# Designing a minibinder against a DUF503 protein

The target is a bacterial DUF503 domain-containing protein.

Target sequence: MVVGIARYELVLHAPQNLKEKRGIVRKILGRCRERFPISAAEVGCHDLWQRASIGVAVVVADEAEADSVFARIEEEIDRIGLAEVCDRETEFVHL

Starting binder: SSRREAIEAEIDRLKGLRRRNGRGPKIARMSPEEKRREARRLLALAEALIAAPEVSPEDPDYLEFIAGIFRGVLRHLDREAARAAAQ

Here is the predicted structure of the unmutated complex.
């Protein structure tokens, strides 16, 4: 059993203020939670309009399964079209 | 410290106090039933802290994130038990 954890660094498309930024991030988190069996939250860059750092965790059988989920999440974020993923860092906890 | 560091600290708690330096993680040696009991206990603790924010300085979004991990652990263990029961 593996807990996979990923951090996505996002560049957001043209929010005019922090309220608009939060709306974009909430939409991204909500879509990812709906489509994938994950835990997700904003974990950094809270005071920046054009940046967000989101954390995602998934519990799966092995690291390859976790990486597959993380790649599909990146594709889903791109499909939403409100942000670009500029970095992804991953970590695994074997239980 | 950043919320990234807080998440990393919770990962270390999931591994238990006995990481590589502590002669292996305690949770890795637990039976499936013992893991369920521990995950339920930690989930209940996280939910109690969410419901009582005056007691915990932790961000409620972070606590929900952590609770979600323990729900995921419970879900995974349930799937494994179902597969074992289904010849």
């Amino acid at each position: 059993m593996v807990v996979g954890i990923a951090r996505y660094e996002l560049v957001l498309h043209a929010p005019q203020n922090l309220k608009e930024k939060r709306g974009i991030v909430r939409k991204i988190l909500g879509r990812c939670r709906e489509r994938f069996p994950i835990s997700a939250a904003e974990v950094g860059c809270h005071d920046l309009w054009q940046r967000a750092s989101i954390g995602v965790a998934v519990v799966v059988a092995d690291e390859a399964e976790a990486d597959s989920v993380f790649a599909r999440i990146e594709e889903e974020i791109d499909r939403i079209g409100l942000a670009e993923v500029c970095d992804r860092e991953t970590e695994f906890v074997h239980l | 410290s950043s919320r990234r560091e807080a998440i990393e600290a919770e990962i270390d708690r999931l591994k238990g106090l006995r990481r590589r330096n502590g002669r292996g993680p305690k949770i890795a040696r637990m039976s499936p039933e013992e893991k369920r009991r521990e995950a339920r206990r930690l989930l209940a603790l996280a939910e109690a802290l969410i419901a009582a924010p005056e007691v915990s300085p932790e961000d409620p979004d972070y606590l929900e994130f952590i609770a979600g991990i323990f729900r995921g652990v419970l879900r995974h263990l349930d799937r494994e038990a179902a597969r074992a029961a289904a010849q």

Every structure and change in binding described here is a computational prediction rather than an experimental observation.

## R3Y and F65K

With the starting binder as the reference, what happens when it receives R3Y and F65K?

Prediction: Computed binding goes down sharply, and the candidate cannot be placed reliably. Binder F65, in helix 3, lies across target strand residues S39, A40, A41, G55, V56 and A57, with a backbone hydrogen bond to S39. Putting a charge on this largely nonpolar patch is the likelier problem, since binder R3 makes no lasting contact, but the mutations are not tested separately.

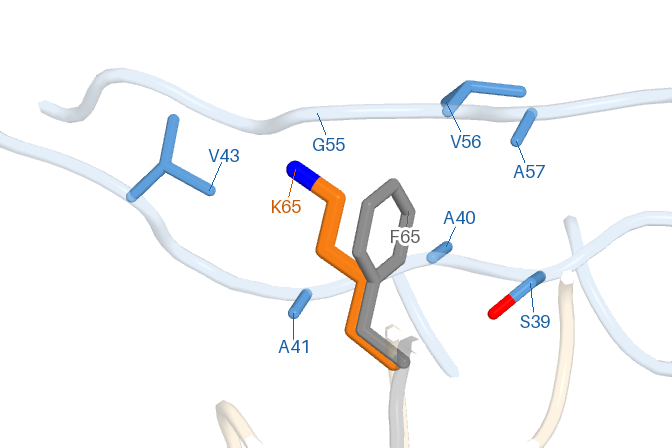
F65K overlaid on the earlier pose, with the old side chain gray, the new one orange, and target residues including S39, A41 and A57 blue. The close-ups each come from a single predicted structure, whose polar contacts are dashed; some don't hold up in repeat predictions, and the text doesn't count them.

## I7L

Does exchanging isoleucine for leucine in binder helix 1 matter?

Prediction: The candidate is about level with the reference by the score. Neither side chain keeps contact with the target, and I7 stays.

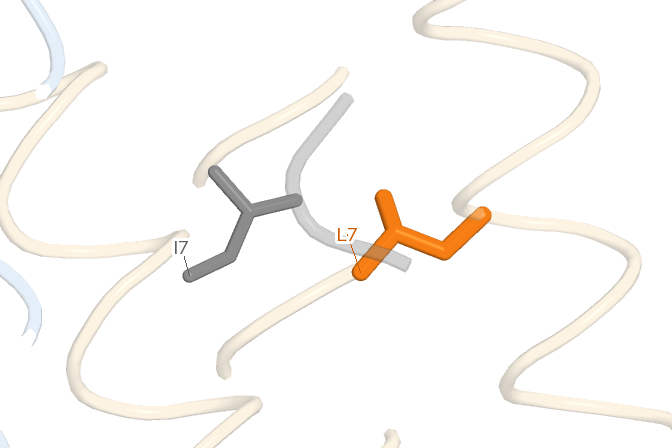
I7L, with the old binder overlaid on the new pose and no target residue close enough to draw.

## H76Y

What does tyrosine do in place of histidine in binder helix 3?

Prediction: Predicted binding is stronger, and H76Y enters the reference. Tyrosine keeps histidine's contacts with target M1, V59 and V60 and also reaches A61. Binder K35 gains packing against target L95, as does binder L77 against target M1. The larger ring plausibly covers this hydrophobic patch more fully.

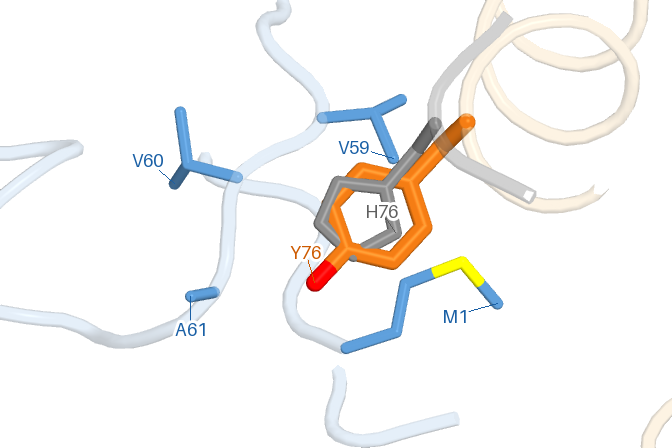
H76Y beside target M1, V59, V60 and A61.

## K35G

What follows when K35G removes a side chain from binder helix 2?

Prediction: Computed binding goes down, so K35 stays. The lysine rests against target L95 and hydrogen-bonds to its backbone, while glycine does neither. That loss may explain the result, though glycine can also loosen a helix.

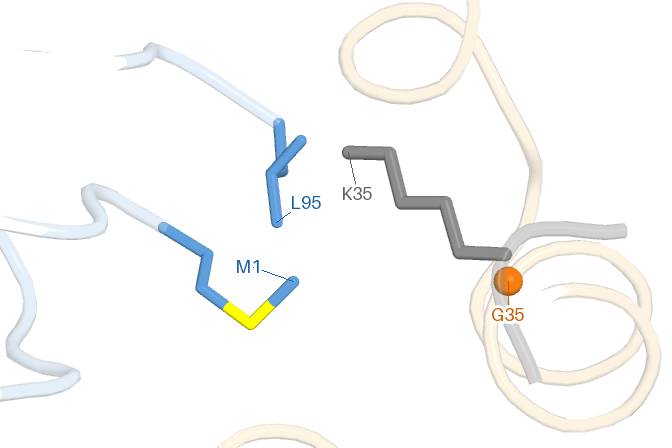
K35G with target M1 and L95.

## I69K and L77M

How does the binder fare with I69K and L77M, both in helix 3?

Prediction: It is far inferior by the score, with no dependable bound arrangement. In the reference, binder I69 meets target V3 and A57, and binder L77 meets target M1. Burying lysine among nonpolar groups is probably costly, although methionine's share is unknown.

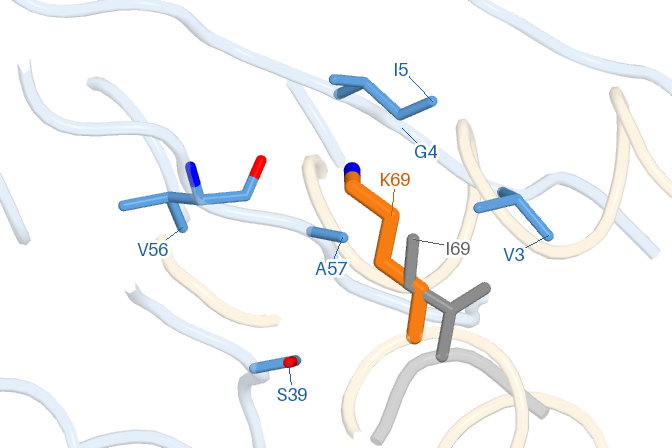
I69K overlaid on the earlier pose, near target V3, I5 and A57.

## I27A and P60R

Where does pairing I27A, in a binder loop, with P60R, in helix 3, lead?

Prediction: Computed binding goes up, and both mutations are carried forward. Alanine gives up isoleucine's contact with target L95, and neither proline nor arginine at binder position 60 engages the target steadily. Binder K15 also loses its salt bridge to target E91 and its contact with V93, while binder K35 stops packing against target L95. These losses do not explain the improvement, and neither mutation can be credited alone.

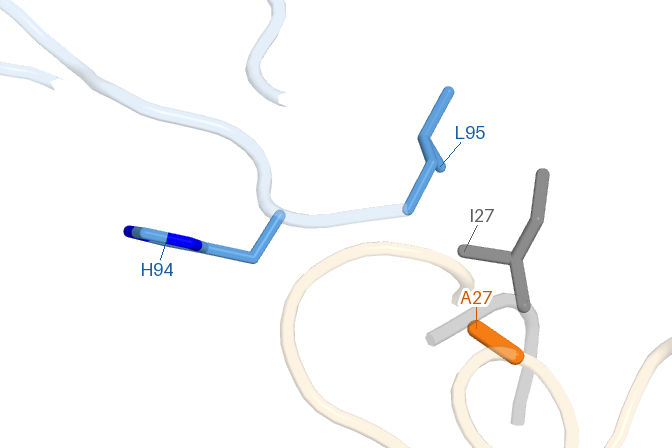
I27A beside target H94 and L95.

## Y76E and L77Y

What if the neighboring mutations Y76E and L77Y arrive together?

Prediction: Predicted binding is much weaker, and the binder's placement becomes uncertain. Binder Y76 covers target M1, V59, V60 and A61 in the reference, while binder L77 only grazes M1. Glutamate seems poorly suited to that nonpolar surface, and a tyrosine next door may add trouble of its own. Neither is kept.

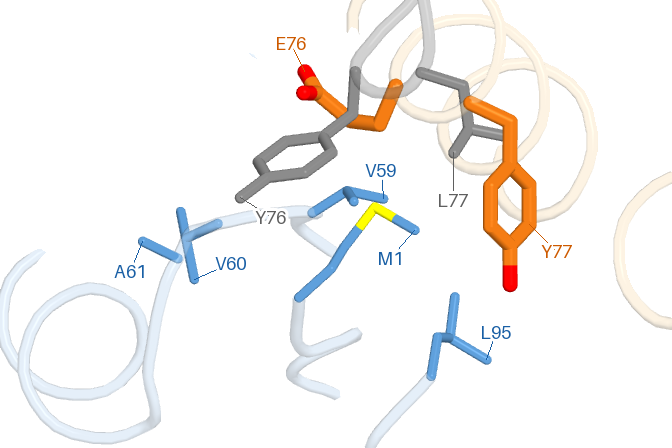
Y76E and L77Y with target M1, V59, V60, A61 and L95.

## N21Q and Y76V

How do N21Q, in a binder loop, and Y76V compare with the reference?

Prediction: The pair is far inferior by the score and yields no convincing complex. Valine is hydrophobic but probably too short to span the target patch that tyrosine covers. Binder N21 touches target L95 in the reference, so its replacement could also contribute.

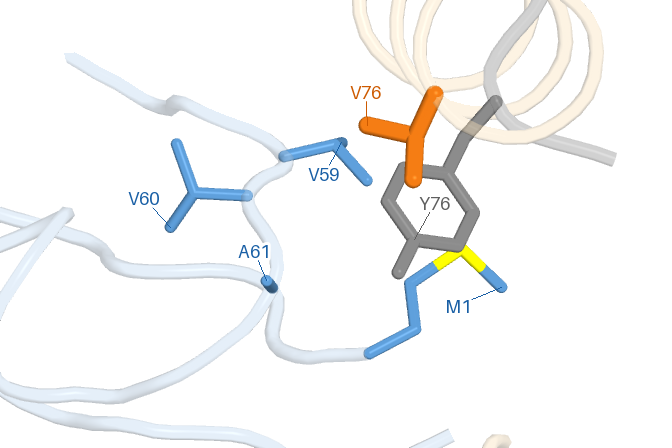
Y76V with target M1, V59, V60 and A61.

## F65I

What comes of trading one hydrophobic side chain for another with F65I?

Prediction: Computed binding goes down steeply, so F65 stays. Isoleucine still touches target A40, A41 and G55, but loses S39, V56 and A57, along with the backbone hydrogen bond. Small residues make up much of this surface, which appears to suit a broad, flat ring. Hydrophobicity alone seems insufficient.

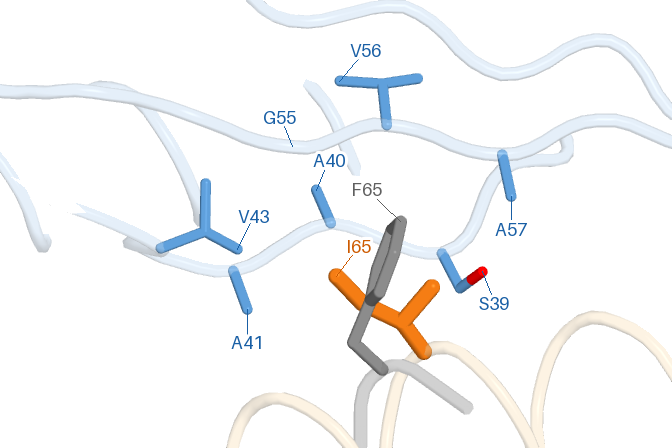
F65I against target residues including S39, A40, A41, G55, V56 and A57.

## L17T and Y76R

What is the effect of L17T, in binder helix 1, together with Y76R?

Prediction: Predicted binding is far weaker, with no trustworthy placement, and both are dropped. Binder L17 has no persistent target contact, so suspicion falls on Y76R, without proof. Arginine has ample reach but brings a charge to the nonpolar patch around target V59.

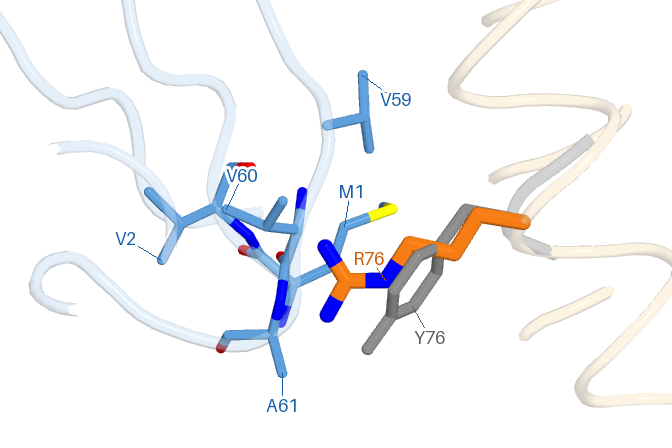
Y76R overlaid on the earlier pose, near target M1, V59, V60 and A61.

## A6E

Does adding a negative charge to binder helix 1 through A6E change anything?

Prediction: Computed binding is essentially unchanged. Neither alanine nor glutamate holds a contact with the target here, and the reference keeps A6.

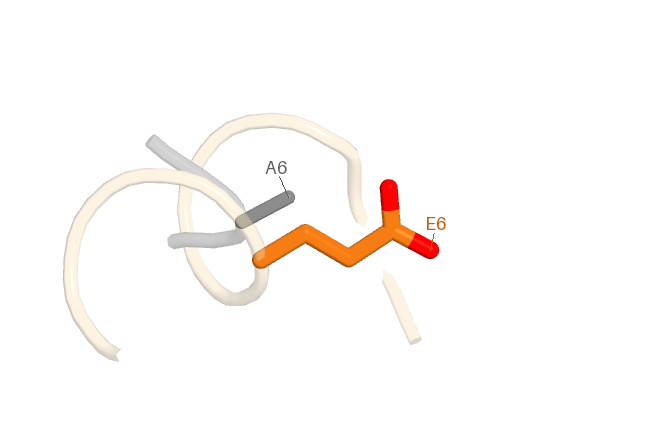
A6E, with no target residue near enough to show.

## L77F

How does the aromatic mutation L77F fare on its own?

Prediction: It is far inferior by the score. Yet phenylalanine packs against target M1, which leucine only brushes, and binder V73 gains contact with target L95. The contacts do not account for the drop, although the bulkier ring might disturb how the helix sits.

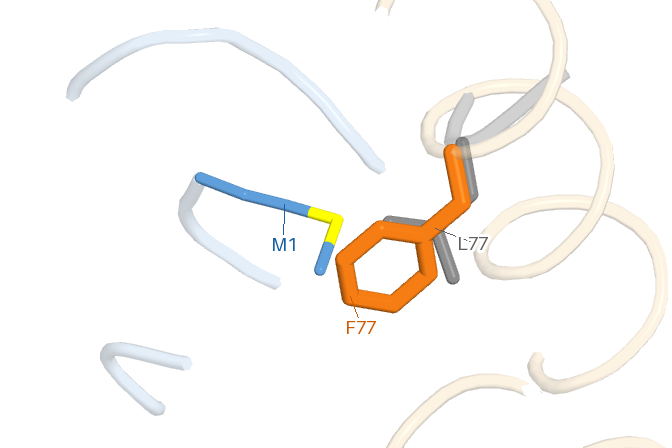
L77F beside target M1.

## L77N

And what about polar asparagine at the same position?

Prediction: Computed binding goes down a long way, and the candidate has no well-defined position on the target. Asparagine is a poor partner for target M1 and favors helices less than leucine does. Together with L77F, this suggests that leucine's shape and nonpolar character both matter, perhaps partly within the binder itself.

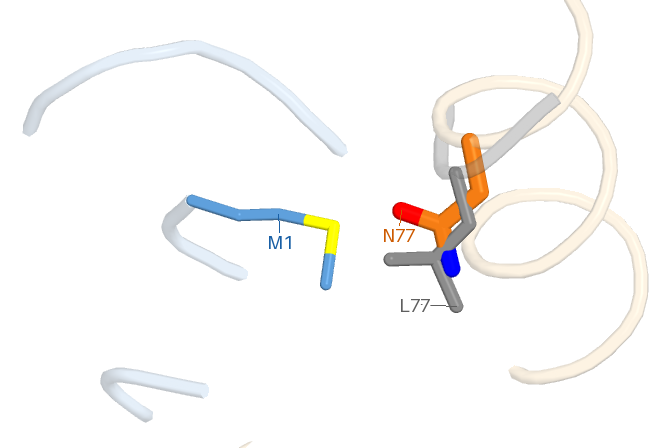
L77N beside target M1.

## A52E

What happens when A52E puts glutamate in a binder loop?

Prediction: The candidate is superior by the score and becomes the reference. Position 52 has no stable target contact before or after. However, binder K15 regains its salt bridge with target E91, and binder K35 again packs against target L95, so the benefit may be indirect.

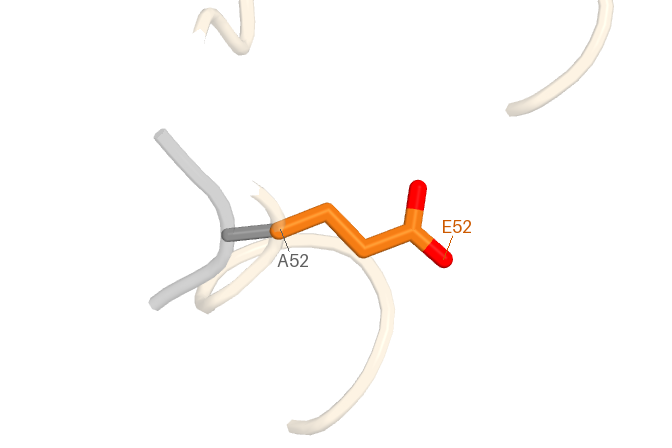
A52E, with no target residue within drawing range.

## V73K

How does lysine compare with valine at position 73 in binder helix 3?

Prediction: Predicted binding is much weaker, and no reliable complex emerges. Binder V73 sits against target M1 and V59, where a long, charged side chain would probably lose contact with water without finding an opposite charge. Valine stays.

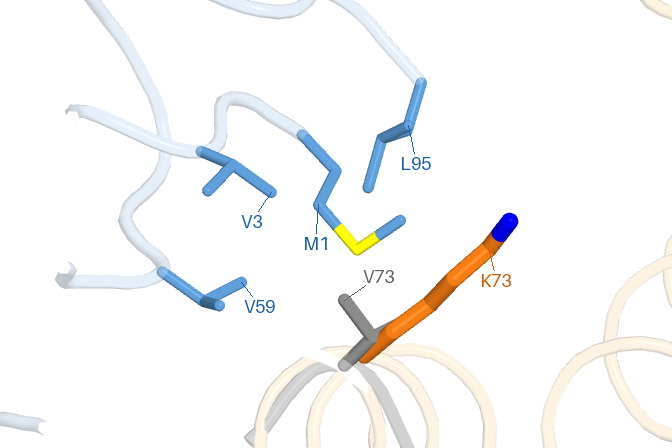
V73K with target M1, V3, V59 and L95.

## E64D

Does shortening an acidic side chain in binder helix 3 with E64D make a difference?

Prediction: Computed binding holds about steady. Both side chains only skim target S39 and carry the same charge, and E64 is retained.

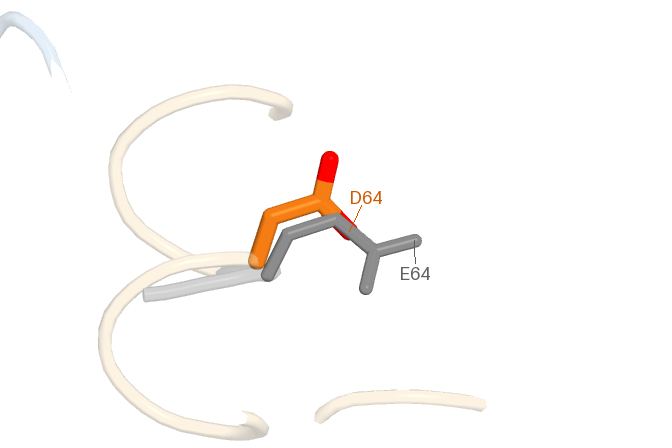
E64D, with no target residue close enough to appear.

## What the predictions favor

The best design carries I27A, A52E, P60R and H76Y, and its predicted binding is far stronger than that of the start, with a confidently modelled interface.

Final binder: SSRREAIEAEIDRLKGLRRRNGRGPKAARMSPEEKRREARRLLALAEALIAEPEVSPEDRDYLEFIAGIFRGVLRYLDREAARAAAQ

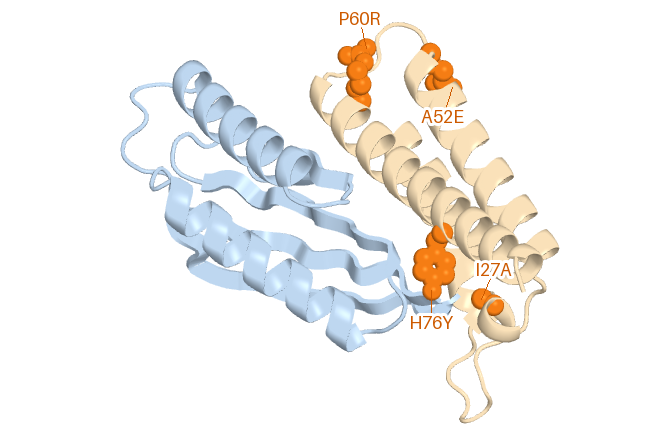
The final complex, with the target pale blue, the binder pale orange, and the side chains changed by I27A, A52E, P60R and H76Y as orange spheres.

The predictions favor a nonpolar face on binder helix 3 laid against the target's strands. Binder position 65 calls for a broad ring, with phenylalanine covering target S39 to A41 and G55 to A57. Position 76 does best with tyrosine, against target M1, V59 and V60. Aliphatic side chains complete the face: binder I69 on target A57, binder V73 on target M1 and V59, and binder L77 on target M1.

At the edge, binder L14 and K35 meet target L95, with lysine preferred over glycine at 35, and binder K15 pairs with target E91. Binder E58 touches target H46 but lies near the like charge of target D47. Edge contacts seem more negotiable, since one improved candidate loses several.

The predictions argue against charges at binder positions 65, 69, 73 and 76, though only V73K tests this alone. They also disfavor smaller branched side chains in place of either ring, most directly at 65, and phenylalanine or asparagine in place of L77.